# A two-helix minibinder against TrbI

The target was TrbI, a protein of the type-F conjugative transfer system of Enterobacterales. Structure-based predictions, rather than experiments, were the source of every pose and binding effect described here.

Target sequence, possibly a single domain: MLVLNAAIALLLIQWQTPVTVAFDMKGTVDQFMTQTAQHQLTQEQSDALTLRFTTALDASLKDYQHRHDALILVAPSVVSGVKDITADIQRDVARQMRADKDAR

Starting 66-residue binder: SEEILKKLAEMMKMFLDNAKKALEKIDNSSGGLDDKEKKELKKKIIDNVKEFMKYLIEIYEKRASA

Predicted complex (target, then binder):
């Protein structure tokens, strides 16, 4: 009788949109800060690069939410039952920063 | 640097709005979760937002004093 209730509950939860996913914002920002610190940039160079990074990150997060009908939650690398999109976002940010450099 | 802070604030607002929606989704989920499980999930979401807000304040203070 109750054998299928867990499966039905999982289907109902997954049927609910938007889909909840996790993104490690702190880890992503920390990695960027560490990488830029290694290059001995002037303050103006650092600010310009940081603005490009934050702009690309904002665009990538908004695009992901629209494309996947998702709710993106900030997570400090602990993921409990939700998809972690950190690698996907970081890859897209890197793509945008390369394309923005080429367009300038 | 004012533009950088504006972008970070916009992303923070998005994460706060998403957290509110996730908390509502947990409250409206009558399938499969008891009250204790709902409370624990909501606490994790709230704690993550608090930790991220603390991180942003630290970044802002470091840029202001450096």
């Amino acid at each position: 009788m109750l054998v299928l209730n867990a499966a039905i509950a999982l289907l109902l939860i997954q049927w609910q949109t938007p889909v909840t996913v996790a993104f490690d914002m702190k880890g992503t920002v920390d990695q960027f800060m560490t990488q830029t610190a290694q290059h001995q940039l002037t303050q103006e160079q650092s600010d310009a690069l940081t603005l490009r990074f934050t702009t690309a990150l904002d665009a990538s997060l908004k695009d992901y939410q629209h494309r996947h009908d998702a709710l993106i939650l900030v997570a400090p690398s602990v993921v409990s039952g939700v998809k972690d999109i950190t690698a996907d976002i970081q890859r897209d940010v890197a793509r945008q920063m390369r394309a923005d450099k080429d367009a300038r | 640097s004012e533009e950088i802070l504006k972008k970070l604030a916009e992303m923070m607002k998005m994460f706060l709005d998403n957290a509110k929606k996730a908390l509502e989704k947990i409250d409206n989920s009558s399938g499969g979760l008891d009250d204790k499980e709902k409370k624990e999930l909501k606490k994790k979401i709230i704690d993550n937002v608090k930790e991220f807000m603390k991180y942003l304040i630290e970044i802002y203070e470091k840029r202001a004093s450096a």

The site combined helical surfaces, around target M25 to M33 and D47 to Q65, with a strand carrying L71 to V74 and the loop that follows it. The binder's first helix ran from target L51 past L61 to the strand. Its second helix lay across the loop and target M25 to D30.

## The strand edge and the binder's loop

The first step, A19I in the binder's first helix, was predicted to weaken binding. Alanine had only grazed target L73, and isoleucine did no more, while binder I45 lost its contact with that leucine. The branched side chain may have disturbed the fit between the helices, and alanine stayed.

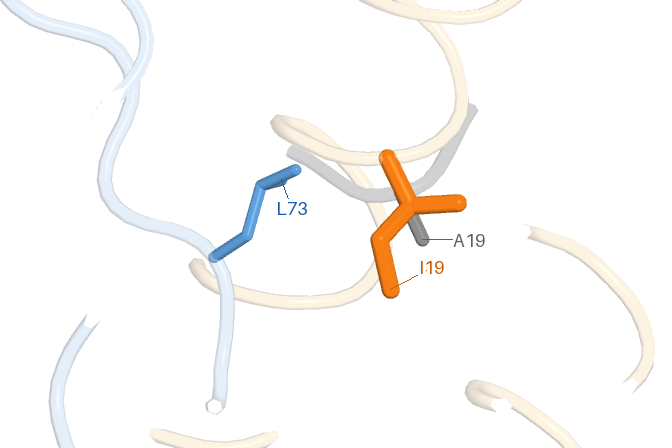
A19I beside target L73, with the old side chain gray, the new one orange and the target blue. Each close-up shows one of several predicted models, with close polar atoms joined by dashes; a bond that most other predictions lack is treated as absent in the text.

S29L, in the binder's loop, left predicted binding about the same. Serine had no consistent partner, and leucine merely brushed target W15, apparently burying too little surface to matter. It was not kept.

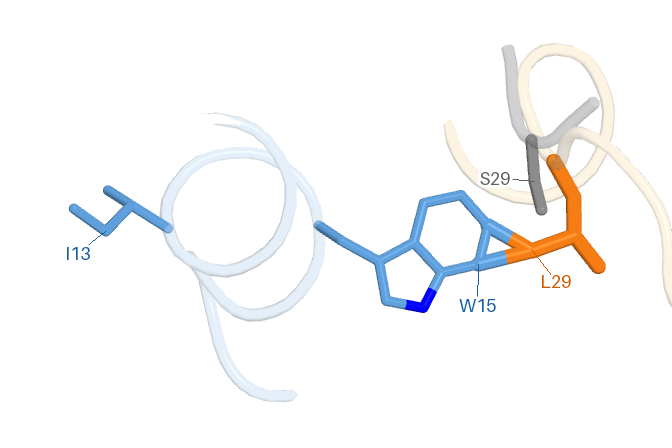
S29L with target I13 and W15.

E24K, late in the first helix, was also computed to be neutral and was set aside. Neither side chain engaged the target, so the reversed charge had no evident partner. Binder F15 picked up a contact with target L61, to no detectable benefit.

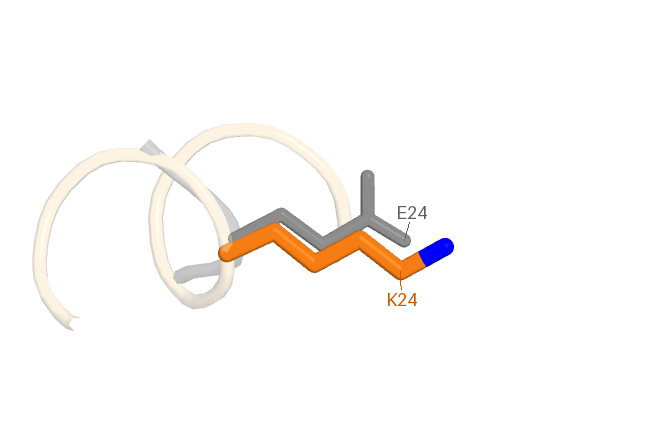
E24K, with no target residue near enough to draw.

## The central face of the first helix

With M14N, the binder was much less likely to bind, by the model. Methionine had rested against target L61 and Q65, whereas the variant could not be placed reliably. Asparagine is shorter, polar and less comfortable in a helix, so it probably left a poor cover for L61.

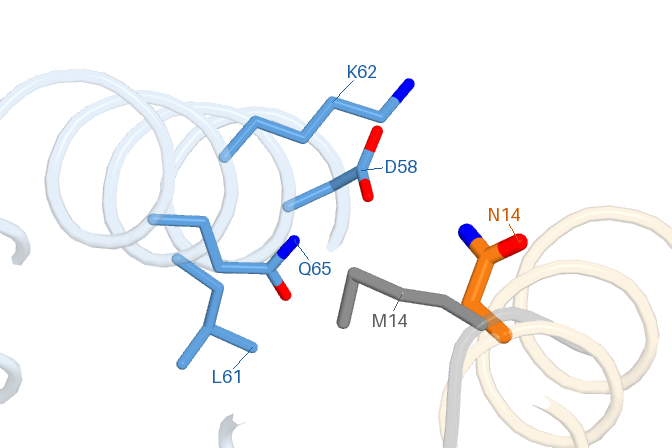
M14N among target D58, L61, K62 and Q65.

K21R/K25E/F52L/R63G, spread over both helices, gave a far poorer predicted binder. In the starting design, binder K21 lay against target L71, K25 hydrogen-bonded to the P18 backbone, F52 covered target M25 and V74, and R63 formed a salt bridge with D47. Glutamate cannot donate lysine's hydrogen bond and glycine cannot form the salt bridge, but the variant's pose was uncertain and no single mutation could be blamed.

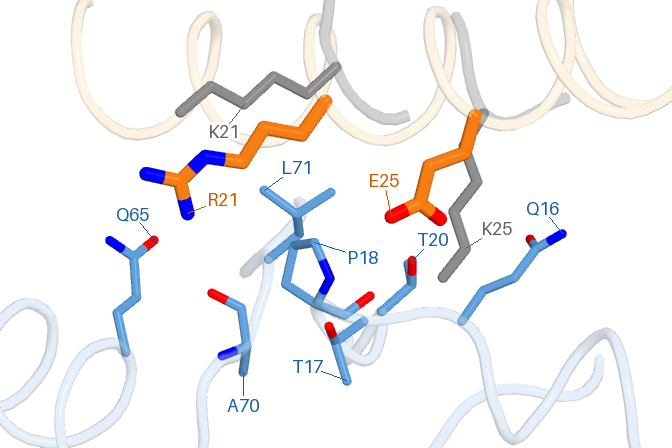
K25E and K21R laid onto the earlier pose, near target P18, T20 and L71.

The next step, M14S/A19G/K21R/F52L, was computed to be strongly unfavorable, and again no dependable complex emerged. Serine removed most of the side chain that had covered target L61, and glycine, beside target L73, may have loosened the helix. Since K21R and F52L had both recurred, their separate effects remained unknown.

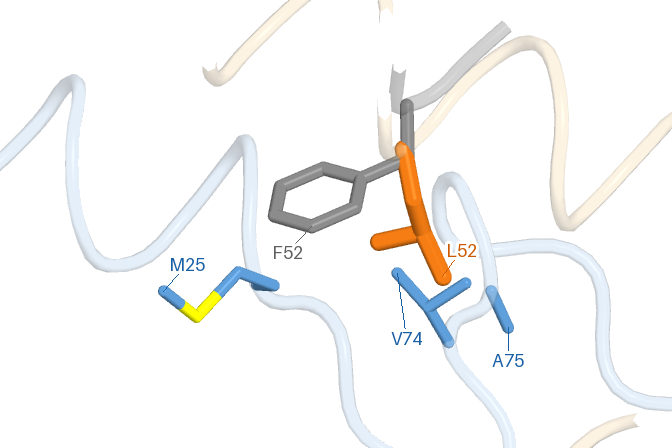
F52L on the earlier pose, with target M25, V74 and A75.

L8R, in the first helix, was predicted to weaken binding sharply. Leucine had made only glancing contact with target M25 and T54, yet arginine left the docking unresolved. I would infer that this position is too enclosed and nonpolar to take a charge, or that leucine helps hold the binder together.

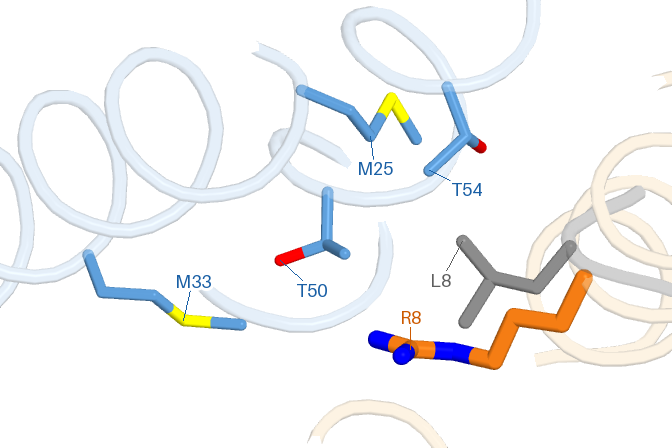
L8R superposed on the earlier complex, near target M25, M33, T50 and T54.

Farther along that helix, N18W proved far inferior by the score. Asparagine had hydrogen-bonded to target Q65 and the backbone of I72 while lying against L71. With tryptophan there was no trustworthy pose. A small amide suits the exposed backbone of a strand, and the indole probably crowded it without replacing those bonds. The starting design remained the best so far.

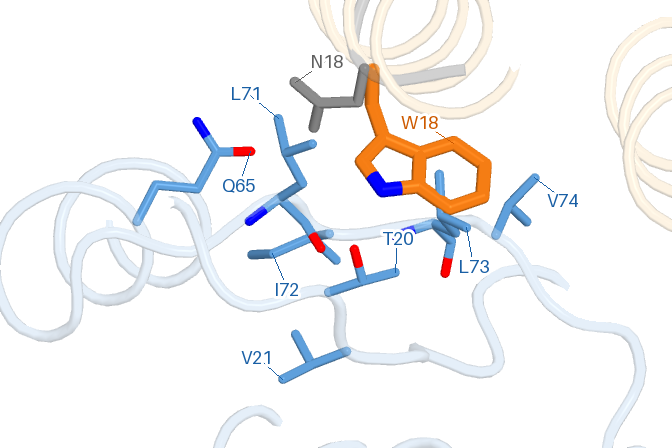
N18W placed in the earlier pose, facing target Q65 and L71 to V74.

## The second helix and its target neighbors

F52E, midway along the second helix, was predicted to strengthen binding and became the best design so far. Phenylalanine had lain against target M25 and V74. Glutamate kept the V74 contact, leaned on K26 and hydrogen-bonded to the K26 backbone, despite the like charge of target D24 nearby.

Around it, binder L56 settled against target M25 and V29, and F15 traded target I72 for L61, while I45 let go of L73. The likely reading is that this spot rewards a polar group able to reach the backbone, with neighboring residues supplying the hydrophobic cover.

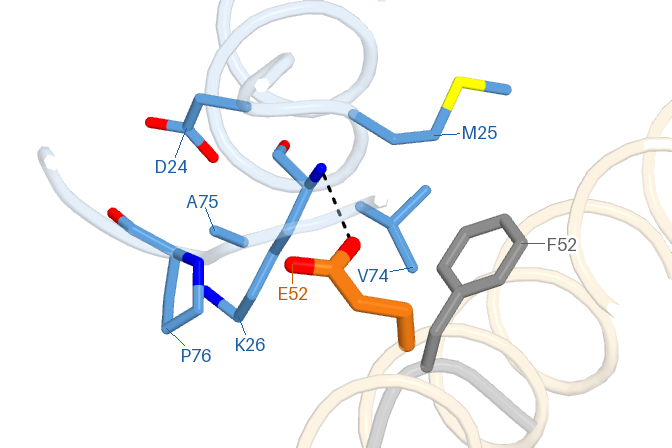
F52E between target D24 to K26 and V74 to P76.

Made on that design, E10D/E52D/Y55R/R63Y was much less likely to bind, by the model. Binder D10 still faced the like charge of target D58, and the shorter D52 kept V74 but lost the backbone bond to K26. R55 formed a salt bridge with target D30 where tyrosine had made a hydrogen bond.

Binder R63, which in the F52E model touched target M33 and hydrogen-bonded to T36, Q43, S46 and T50, gave way to a tyrosine engaging only T50. Binder L56 also lost target V29, and Y60 lost M33 and T54. The new salt bridge evidently did not offset the combined changes, and the set was dropped.

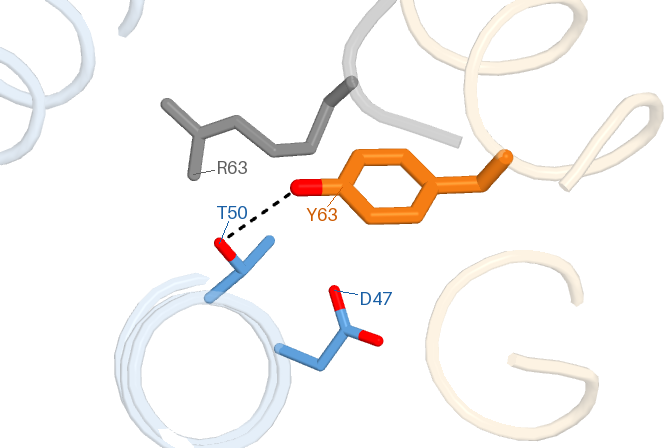
R63Y near target D47 and T50, with the old binder laid onto the new pose.

R63I alone, near the binder's C terminus, gave a better predicted binder and was carried forward with F52E. Isoleucine made no lasting target contact, so arginine's hydrogen bonds vanished, as did the contacts of binder Y60 and that of L56 with target V29. Meanwhile binder I45 regained target L73 and N48 met A75. The helix may have settled toward the strand, but the contacts did not clearly explain the gain.

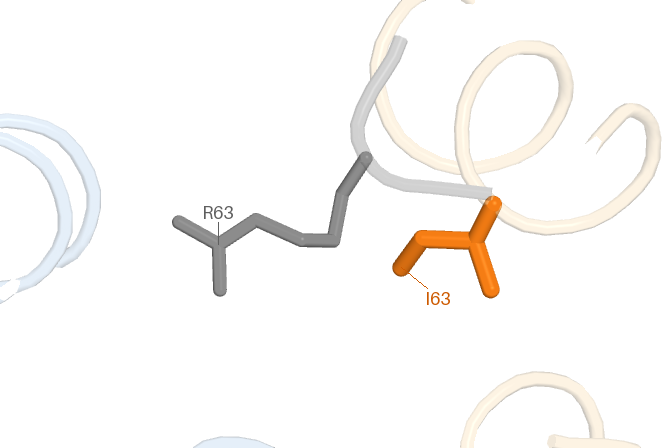
R63I, with the old binder laid onto the new pose and no target residue in drawing range.

## Where both helices meet the target

K7E/M11Q/A19T/E52V was computed to be highly unfavorable and was discarded, with no credible pose. Binder K7 had sat lightly by target D58, where glutamate would be repelled. M11 had covered target M25 and L57, a nonpolar surface ill suited to glutamine. Threonine added branching beside target L73, and valine could not make glutamate's bond to the K26 backbone. Any of these could have contributed.

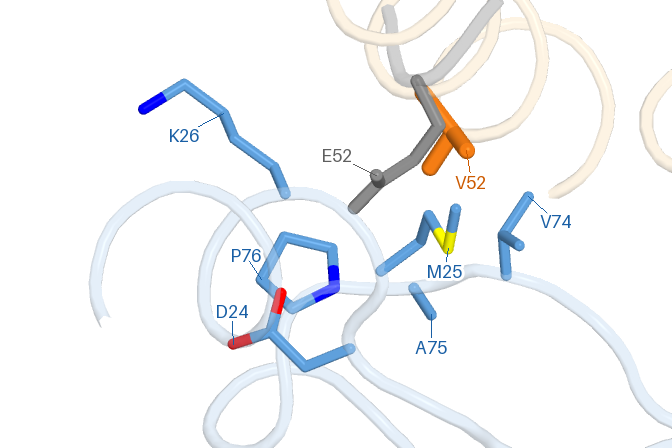
E52V modelled on the earlier pose, with target D24 to K26 and V74 to P76.

M11I/M14F/E51D/E52N was superior by the score and became the best design so far. Binder I11 kept target L57 and D58 and exchanged M25 for T54. F14 retained target L61 and Q65 and extended to K62 and I72, consistent with the earlier hint that this position needs hydrophobic bulk. Position 51 stayed clear of the target.

Binder N52 nestled against target M25, K26 and V74 and hydrogen-bonded to the A75 backbone in place of K26, with no charge to oppose D24. Binder Y55 gained target M25, while N48 lost A75. The ring and the neutral amide were both plausible contributors, but neither was tested alone.

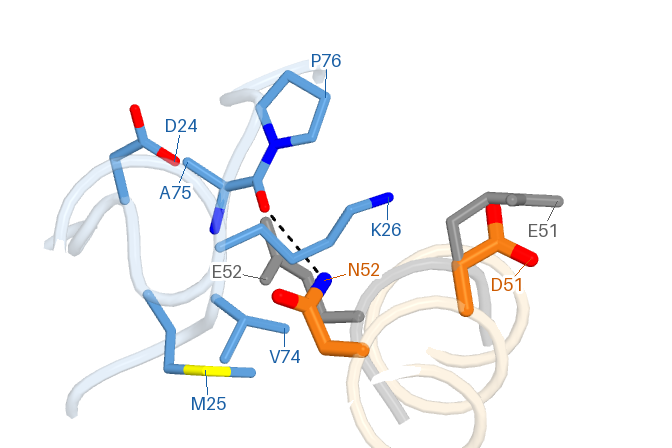
E52N and E51D, with target D24 to K26 and V74 to P76.

## The connecting loop and the rim

D34S, in the binder's loop, made no appreciable difference to predicted binding. Neither aspartate nor serine held a target contact, so the charge there seemed dispensable. Aspartate was retained.

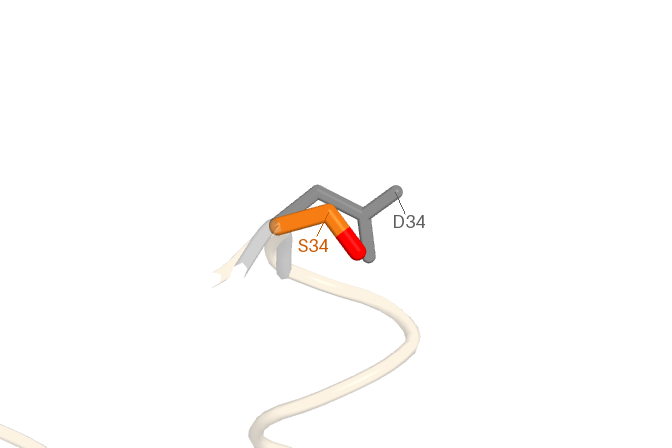
D34S, with the old binder overlaid on the new pose and no target residue close by.

S29A was likewise about level by the score and was not adopted. Alanine skimmed target I13, binder L33 came against that residue, and binder K25 added hydrogen bonds to the I13 and Q16 backbones. As with leucine at this position, contacts toward the target's N terminus seemed to count for little.

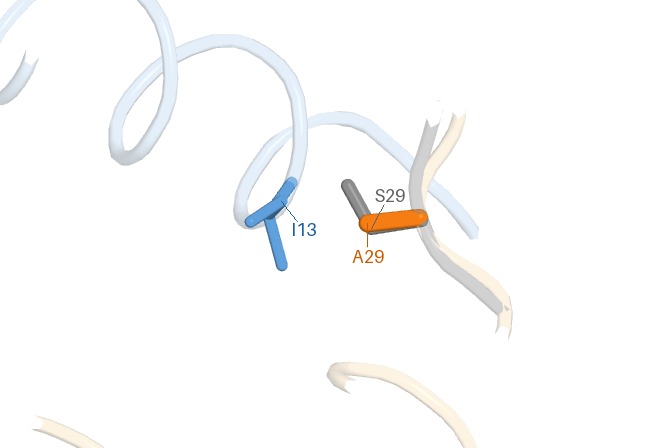
S29A beside target I13, with the old binder laid onto the new pose.

With E58D, in the second helix, the binder was about as likely to bind as before, by the model. Neither acid engaged the target, and binder L41 slipped off target V79 without apparent cost. Glutamate stayed.

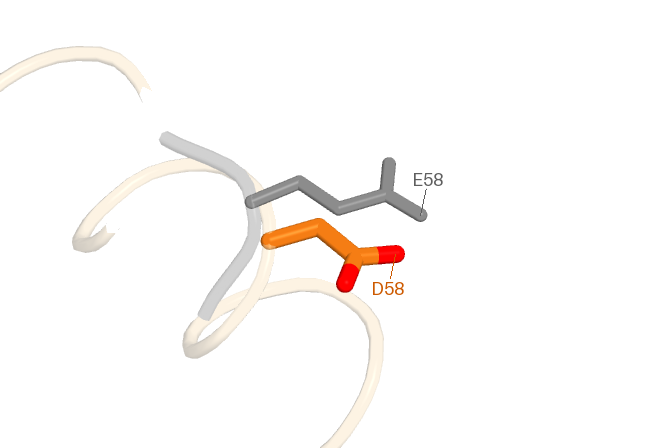
E58D, too far from the target for any of its residues to appear.

K25R, at the end of the first helix, was computed to be neutral and was not kept. Lysine had hydrogen-bonded to the backbone of target P18. Arginine preserved that bond, reached the I13 and Q16 backbones, and rested against Q16 and P18. Such bonds at an exposed rim may do little more than replace bonds to water.

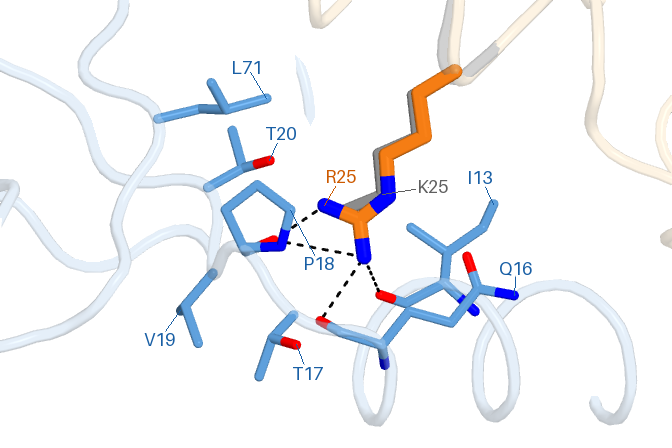
K25R near target I13, Q16 and P18, with the old binder overlaid on the new pose.

L8E/A22K/N48R/N52I produced a much poorer predicted binder, which could not be docked with any certainty and was rejected. It put a charge at position 8 again, near target T54, and a long lysine where alanine had fitted against target L73. It also replaced the asparagines that had hydrogen-bonded to the target backbone, N48 at P76 and N52 at A75. Crowding and lost bonds were both plausible, but could not be separated.

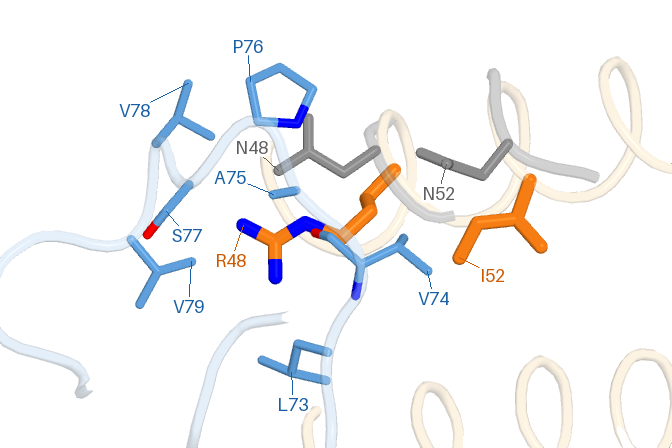
N48R and N52I laid onto the earlier pose, along target L73 to V79.

## The whole interface

The best design overall carried M11I/M14F/E51D/F52N/R63I relative to the start. It was a far better predicted binder, and its interface was modelled with confidence.

Final sequence: SEEILKKLAEIMKFFLDNAKKALEKIDNSSGGLDDKEKKELKKKIIDNVKDNMKYLIEIYEKIASA

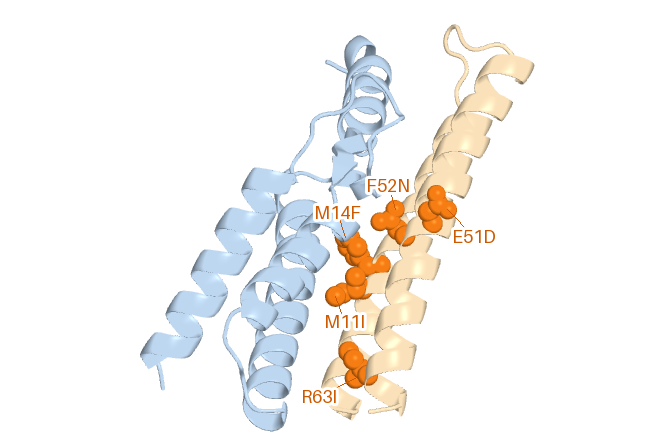
The final complex, with the target pale blue, the binder pale orange and the side chains that differ from the start as orange spheres.

The predictions favor a hydrophobic face on the binder's first helix. I4 meets target T50 and L51, I11 meets T54 and L57, F14 covers L61 and I72, and F15 spans F23, M25, L61 and V74. Alongside them, binder K7 pairs with target D58. On the second helix, Y55, L56 and I59 cover the target from M25 to M33, and Y55 also hydrogen-bonds to D30.

At the strand and its loop, the models favor compact polar side chains that reach the target backbone: binder N18 at I72, N48 at P76 and N52 at A75. Glutamate at position 52 also outdid phenylalanine, whereas aspartate and aliphatic residues there appeared only in poorer combinations.

The predictions argue against a charge at binder position 8, a small polar residue at 14, a bulky ring at 18 and branching at 19. Position 63 needed no target contact, and the mutations tried at 24, 25, 29, 34 and 58 left computed binding essentially unchanged, even when they added contacts.